The starting design was a 119-residue nanobody directed at ferrous iron transport protein A from Gammaproteobacteria. All structures were predicted, and every effect on binding was judged from a model's assessment of the interface rather than measured.

Target sequence: MPAAVSLNQLPKGAWAVVRRLAGGSELASRLAGLGLVVGARLVVLQNAGHGPMLVNVRDTRIALGRGEATKVLVEEAAP

Starting nanobody: QVKLQESGGGLVQPGESLTLSCAVSVRLFSNIGLGWYRQAPGKQREMVASILGNGRANYLDSVKGRFTVSRDNTKNTVKLQMNSLKPEDTAIYYCNANVIRGYDVDEYWGQGTQVTVSS

Numbering is sequential along each chain, and replacements always refer to the nanobody. Its framework residues Tyr37, Arg45, Met47 and Trp109 lay against the target's Asn47–His50 loop and nearby surface. CDR2 covered target Val5, Gln9 and Pro11, with Arg56 forming a salt bridge to target Glu76. In CDR3, Asn98 and Glu107 hydrogen-bonded to target Asn8, while Asp104 and Glu107 paired with target Lys71 and Arg66, respectively.

## Variant 1

Gly33→Leu/Asn54→Arg changed a CDR1 glycine that grazed target Gln9 and a CDR2 asparagine with no steady contact. Predicted binding was weaker than for the starting design, which remained the lead. The model could not place the variant confidently. Leucine may have crowded target Gln9, although the arginine could also have contributed.

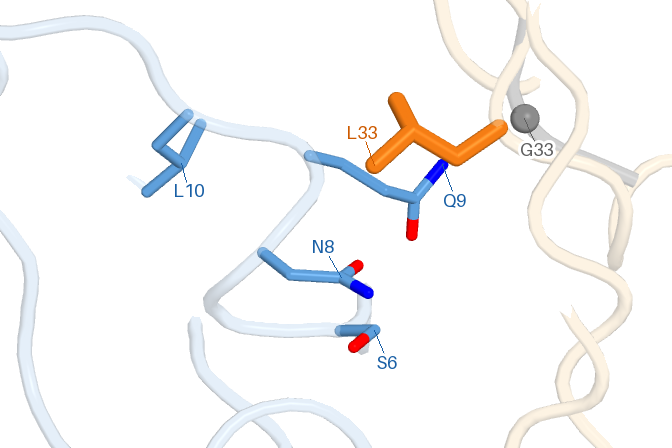
Gly33→Leu overlaid on the earlier pose near target Ser6, Asn8 and Gln9, with the old side chain gray, the new one orange and target residues blue. Only one of the repeated predictions is pictured each time, with dashes for its possible hydrogen bonds; the description keeps to bonds found in a majority of the models.

## Variant 2

In Ser50→Thr/Tyr59→Glu, the serine had hydrogen-bonded to the backbone of target Gln9, and the tyrosine had brushed target Pro11. Predicted affinity increased, and this became the current lead. Thr50 kept the bond and also packed against Gln9, while Glu59 made no steady contact. Threonine's extra methyl group plausibly improved the fit, but framework contacts also shifted, with Gln44 gaining a hydrogen bond to target His50.

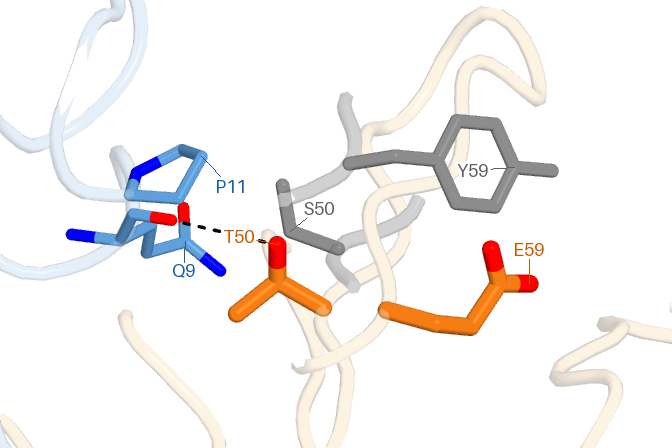
Ser50→Thr/Tyr59→Glu with target Gln9 and Pro11.

## Variant 3

Gly33→Ser/Ile100→Val altered a glycine whose backbone now hydrogen-bonded to target Gln9 and a CDR3 isoleucine resting on target Leu73. Predicted binding was much weaker than for the current lead. Ser33 only skimmed target Val5 and Gln9, and Val100 barely reached target Arg20. Losing both the backbone bond and the hydrophobic contact may explain the drop.

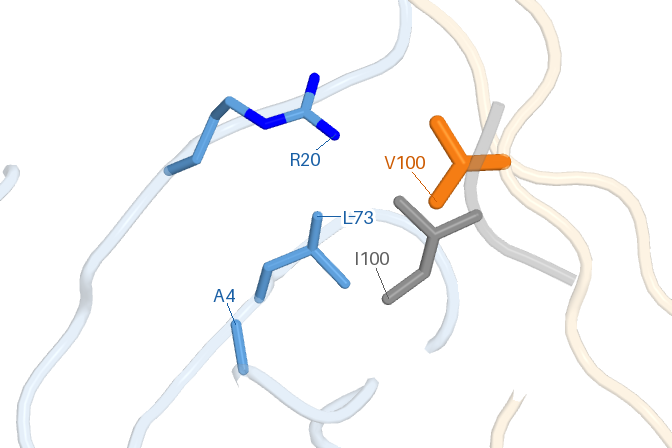
Ile100→Val with target Ala4, Arg20 and Leu73.

## Variant 4

Asp104→Trp/Val105→Asn replaced the salt-bridge partner of target Lys71 and a valine that packed on target Thr70 and Leu73 while bonding to Lys71 through its backbone. Predicted affinity decreased. Trp104 scarcely touched target Ala22, and Asn105 hydrogen-bonded to target Ser6 and the Thr70 backbone. These bonds apparently did not make up for the lost charge pair and packing.

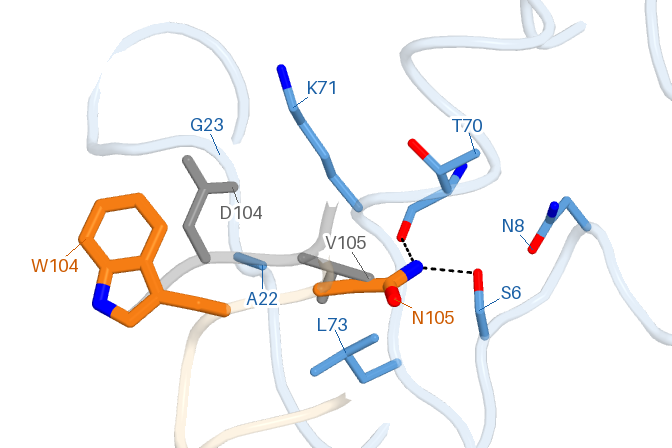
Asp104→Trp/Val105→Asn with target Ser6, Ala22, Thr70, Lys71 and Leu73.

## Variant 5

Arg56→Tyr/Val105→Glu changed the arginine paired with target Glu76 and the valine lying on target Thr70 and Leu73. The result was far weaker predicted binding, and no reliable pose emerged. Tyrosine cannot form the salt bridge, and glutamate probably suited the valine's partly nonpolar site poorly.

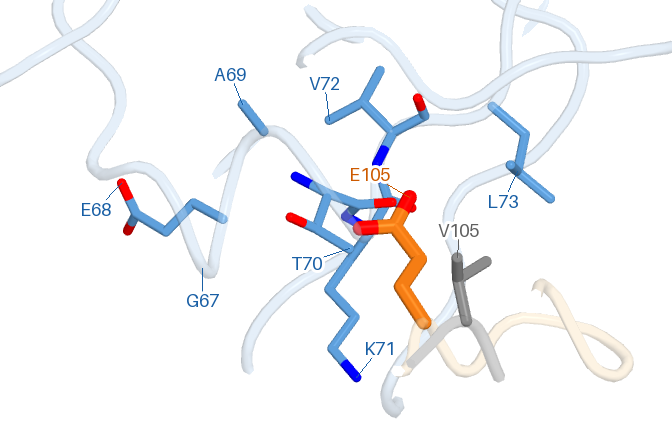
Val105→Glu overlaid on the earlier pose near target Thr70, Lys71 and Leu73.

## Variant 6

Gly33→Asp/Ile51→Leu involved the glycine bonded to target Gln9 and a CDR2 isoleucine without steady target contact. Predicted affinity decreased sharply. The complex could not be modelled with confidence, perhaps because a carboxylate was hard to accommodate where the backbone approached the target so closely.

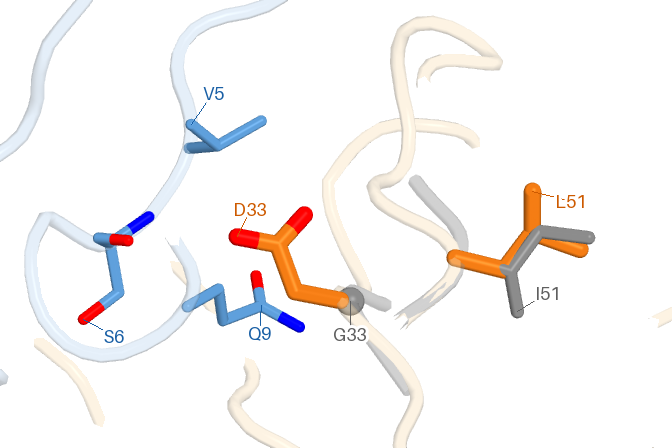
Gly33→Asp/Ile51→Leu overlaid on the earlier pose near target Val5, Ser6 and Gln9.

## Variant 7

Of the residues changed in Asn54→Leu/Asn58→Leu, only Asn58 had a steady contact, packing on target Pro11. Predicted binding was essentially unchanged, and the current lead was kept. Leu58 also packed on Pro11 and Leu54 stayed unengaged, suggesting that neither amide was essential.

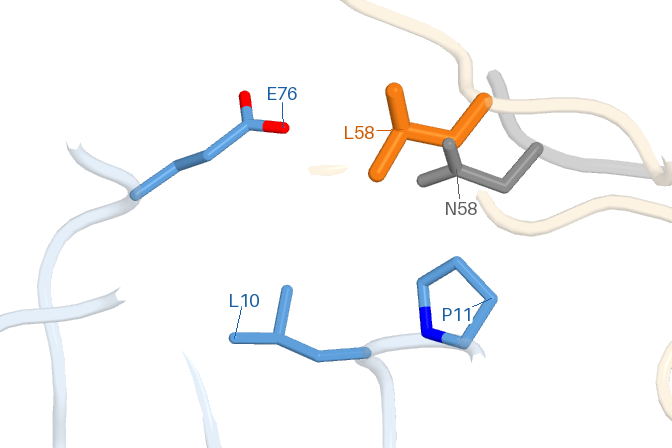
Asn58→Leu with target Leu10, Pro11 and Glu76.

## Variant 8

Gly33→Asp/Leu34→His altered adjacent CDR1 residues, the first bonded to target Gln9 and the second barely reaching it. Predicted binding became much weaker, with no dependable pose. Aspartate was shared with variant 6 and was thus a likely cause, though histidine at a normally inward-facing position could have disturbed the nanobody's core.

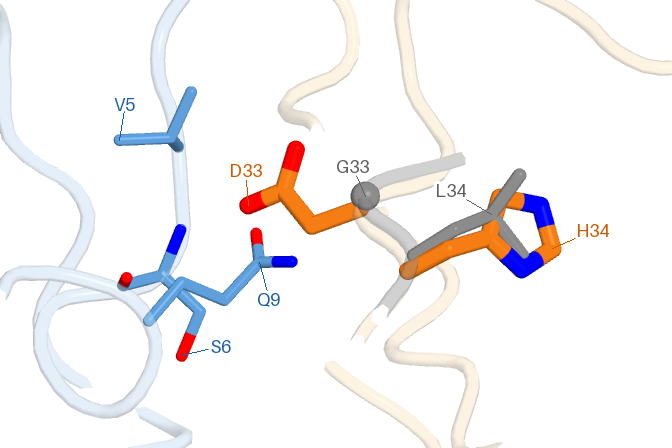
Gly33→Asp/Leu34→His overlaid on the earlier pose near target Val5, Ser6 and Gln9.

## Variant 9

Gly33→His/Ile51→Pro again changed the glycine bonded to target Gln9 and the noncontacting isoleucine. A large decrease in predicted affinity followed, and the pose was uncertain. The histidine ring may have been too bulky, or proline may have distorted the strand leading into CDR2.

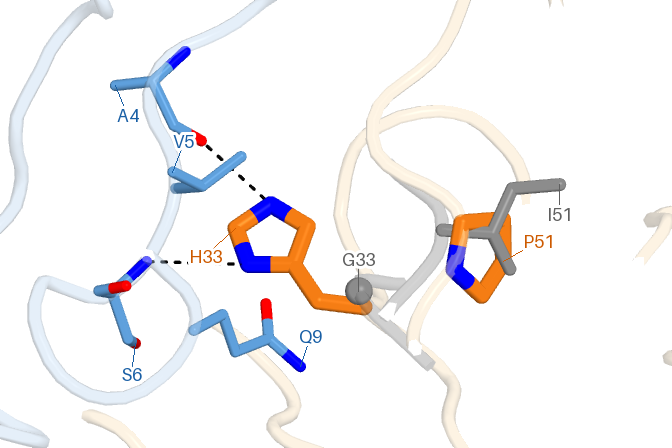
Gly33→His/Ile51→Pro overlaid with target Ala4, Val5, Ser6 and Gln9.

## Variant 10

Before Tyr103→Asp/Val105→Tyr, Tyr103 shared a backbone hydrogen bond with target Gly23, and Val105 packed on target Thr70 and Leu73. Predicted binding was far weaker. The model settled on no convincing arrangement. An aromatic ring may have overfilled the valine's site, although the new charge at 103 could also have unsettled the loop.

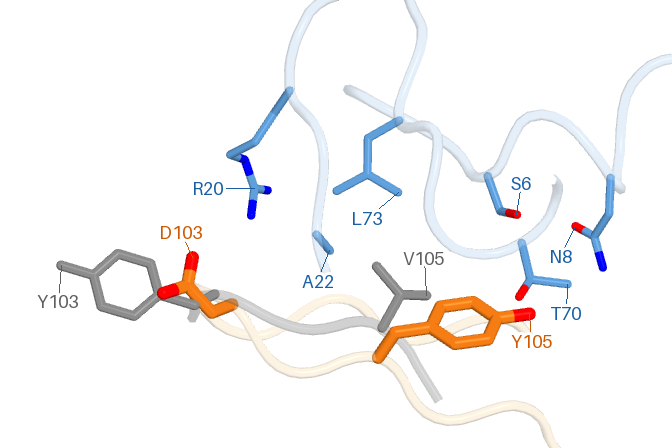
Tyr103→Asp/Val105→Tyr with target Arg20, Ala22, Thr70 and Leu73.

## Variant 11

Gly33→His/Gly102→Asn replaced two glycines whose backbones bonded to target Gln9 and Arg20, respectively. Predicted affinity decreased greatly. Asn102 kept its bond, while His33 traded the Gln9 bond for one to the target Ala4 backbone and packed on target Val5 and Gln9. Elsewhere, Val105 lost its bond to target Lys71 and Leu52 left target Glu76, so fitting the ring may have displaced other parts of the interface.

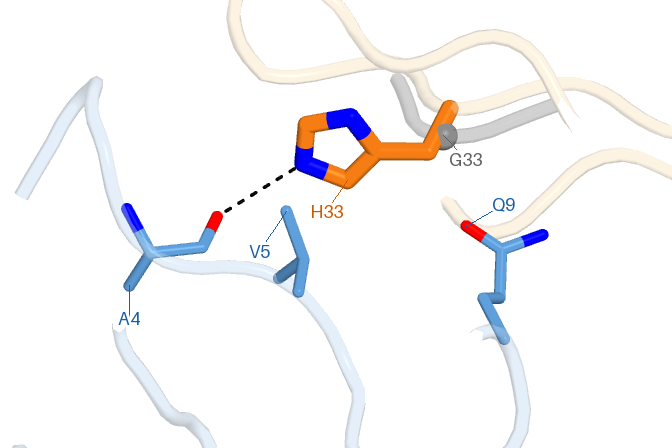
Gly33→His with target Ala4, Val5 and Gln9.

## Variant 12

Ile100→Ser/Val105→Ala shortened two side chains that touched target Leu73, the valine also contacting target Thr70 and Lys71. Predicted binding was stronger, making this the current lead. Ser100 still touched Leu73, Ala105 retained the Thr70 packing and Lys71 backbone bond, and Asp106 gained a salt bridge to Lys71. Reduced bulk may have let CDR3 seat more favorably, although Gly33 lost its bond to target Gln9.

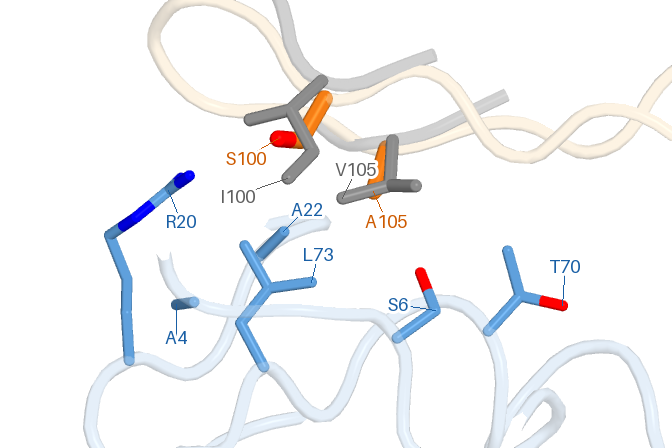
Ile100→Ser/Val105→Ala with target Ser6, Arg20, Thr70 and Leu73.

## Variant 13

Leu52→Phe/Asn98→Tyr changed a leucine packed on target Val5 and Gln9 and an asparagine that bonded to target Asn8 and lay against Ser6 and Gln9. Much weaker predicted binding resulted, without a trustworthy pose. Two aromatic rings probably exceeded the space at the center of the interface.

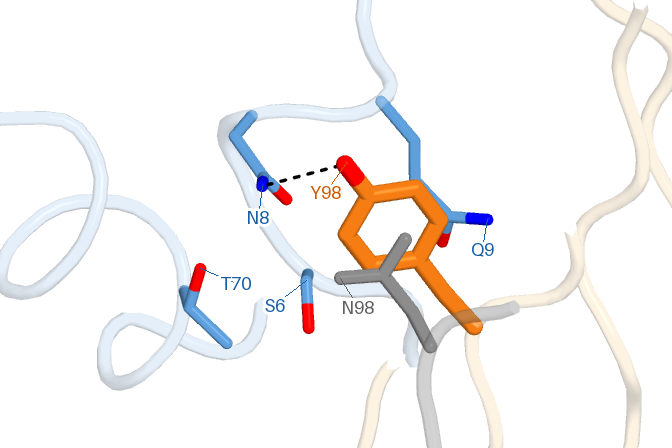
Asn98→Tyr with target Ser6, Asn8, Gln9 and Thr70.

## Variant 14

Phe29→Ser/Ser100→Ile replaced a CDR1 phenylalanine with no steady contact and returned isoleucine to the position touching target Leu73. Predicted affinity increased, and the variant became the current lead. Ile100 packed on both target Val5 and Leu73, Gly33 regained its bond to target Gln9, and Ser29 made no steady contact. Fuller hydrophobic packing was a plausible cause, hinting that Ala105 had driven the gain in variant 12, though neither change was tested alone.

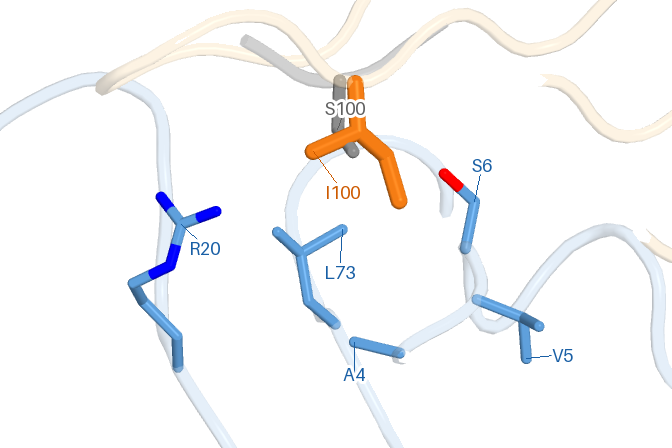
Ser100→Ile with target Ala4, Val5, Arg20 and Leu73.

## Variant 15

Asn54→His/Asn58→Leu changed asparagines that grazed target Glu76 and packed on target Pro11, respectively. Predicted affinity stayed about the same, and the current lead was retained. His54 only brushed target Ala3, Val5 and Glu76, while Leu58 preserved the Pro11 contact. As in variant 7, these positions appeared tolerant.

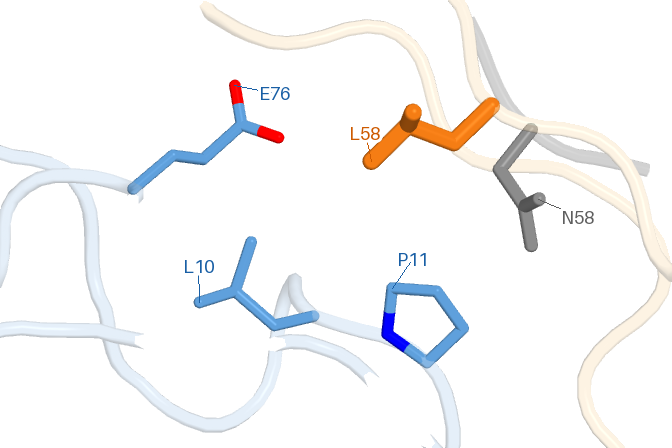
Asn58→Leu with target Leu10, Pro11 and Glu76.

## Variant 16

Arg56→Asp/Ile100→Leu altered the partner of target Glu76 and the isoleucine spanning target Val5 and Leu73. Predicted binding was markedly weaker. Asp56 placed a negative charge beside Glu76, and Leu100 packed on target Ala4 and Leu73 but left Val5. Turning attraction into repulsion was a likely cause, and Tyr103 and Glu107 also lost hydrogen bonds to the target.

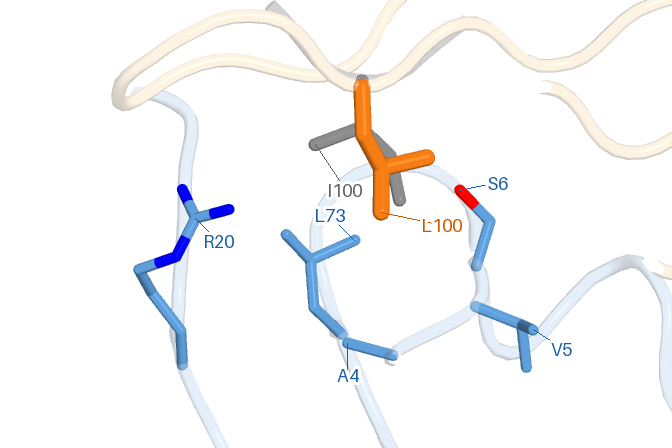
Ile100→Leu with target Ala4, Val5, Arg20 and Leu73.

## Variant 17

Asn98→His/Ile100→Tyr changed the asparagine bonded to target Asn8 and the isoleucine on target Val5 and Leu73. Predicted affinity decreased steeply. His98 nonetheless bonded to target Ser6 and Asn8, and Tyr100 kept Leu73 while losing Val5. The contacts did not explain so large a drop, though the rings may have strained the fit.

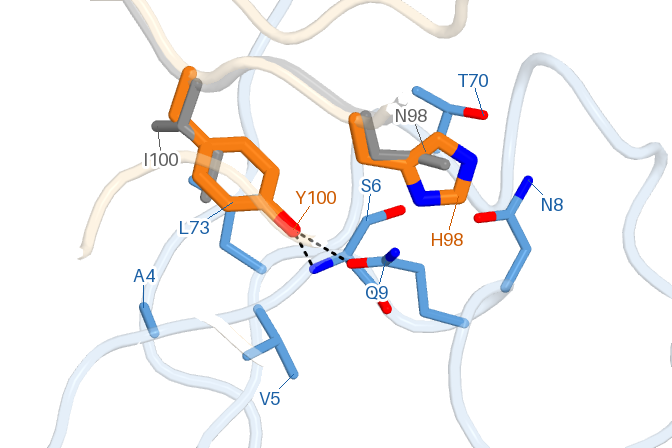
Asn98→His/Ile100→Tyr with target Val5, Ser6, Asn8, Gln9 and Leu73.

## Variant 18

In Arg56→Asn/Ala105→Glu, the arginine had paired with target Glu76, and the alanine's backbone had bonded to target Lys71. Predicted binding was far weaker, and the model found no secure placement. As in variant 5, removal of the positive charge coincided with glutamate at 105, so their effects could not be separated.

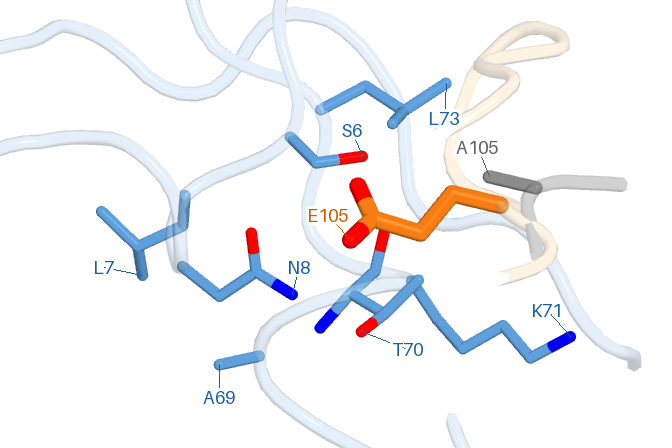
Ala105→Glu overlaid on the earlier pose near target Asn8, Thr70, Lys71 and Leu73.

## Variant 19

Gly33→Ile/Gly53→Asp replaced the glycine bonded to target Gln9 and a CDR2 glycine without steady contact. Predicted affinity decreased by a wide margin, and the pose was unresolved. A branched side chain probably hindered the close approach at 33, while aspartate may have altered the CDR2 turn.

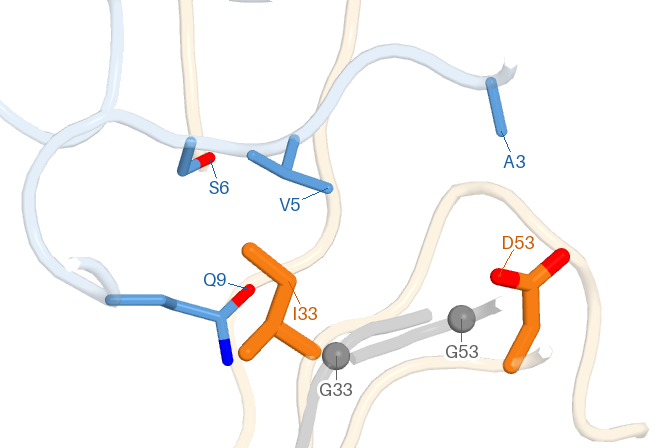
Gly33→Ile/Gly53→Asp overlaid on the earlier pose near target Ala3, Val5, Ser6 and Gln9.

## The resulting design

Variant 14 was the best design overall, carrying Phe29→Ser/Ser50→Thr/Tyr59→Glu/Val105→Ala relative to the start. Its interface was modelled confidently, and its predicted binding was much stronger than that of the starting design.

Final nanobody: QVKLQESGGGLVQPGESLTLSCAVSVRLSSNIGLGWYRQAPGKQREMVATILGNGRANELDSVKGRFTVSRDNTKNTVKLQMNSLKPEDTAIYYCNANVIRGYDADEYWGQGTQVTVSS

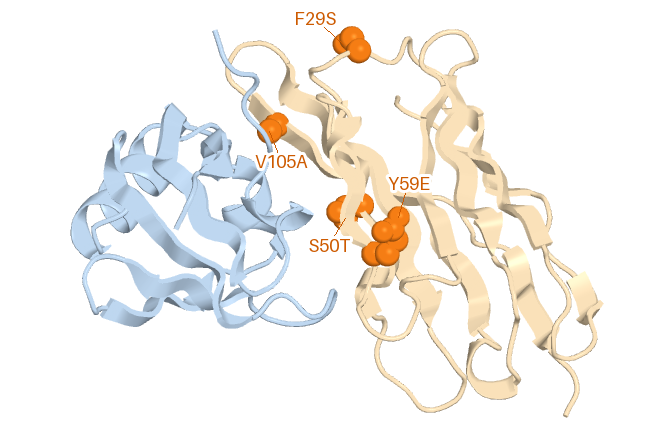
The whole final complex, with the target pale blue, the nanobody pale orange and side chains that differ from the start as orange spheres.

Because replacements came in pairs, preferences at single positions remain inferences. Around target Val5, Asn8 and Gln9, the predictions favored a compact surface: glycine at 33, threonine at 50, leucine at 52 and a hydrogen-bonding asparagine at 98. They favored isoleucine at 100 to span target Val5 and Leu73, and a small nonpolar residue at 105 whose backbone could bond to target Lys71.

Complementary charges surrounded this center, with Arg56 facing target Glu76, Asp104 and Asp106 facing target Lys71, and Glu107 facing target Arg66. The backbones of Gly102 and Tyr103 held target Arg20 and Gly23, while framework residues, never replaced here, covered the target's Asn47–His50 loop and Arg66. Positions 54 and 58 tolerated some variation. The predictions argued against any side chain at 33, aromatic rings at 52, 98 or 100, larger or polar residues at 105, and removal of the charges at 56 and 104.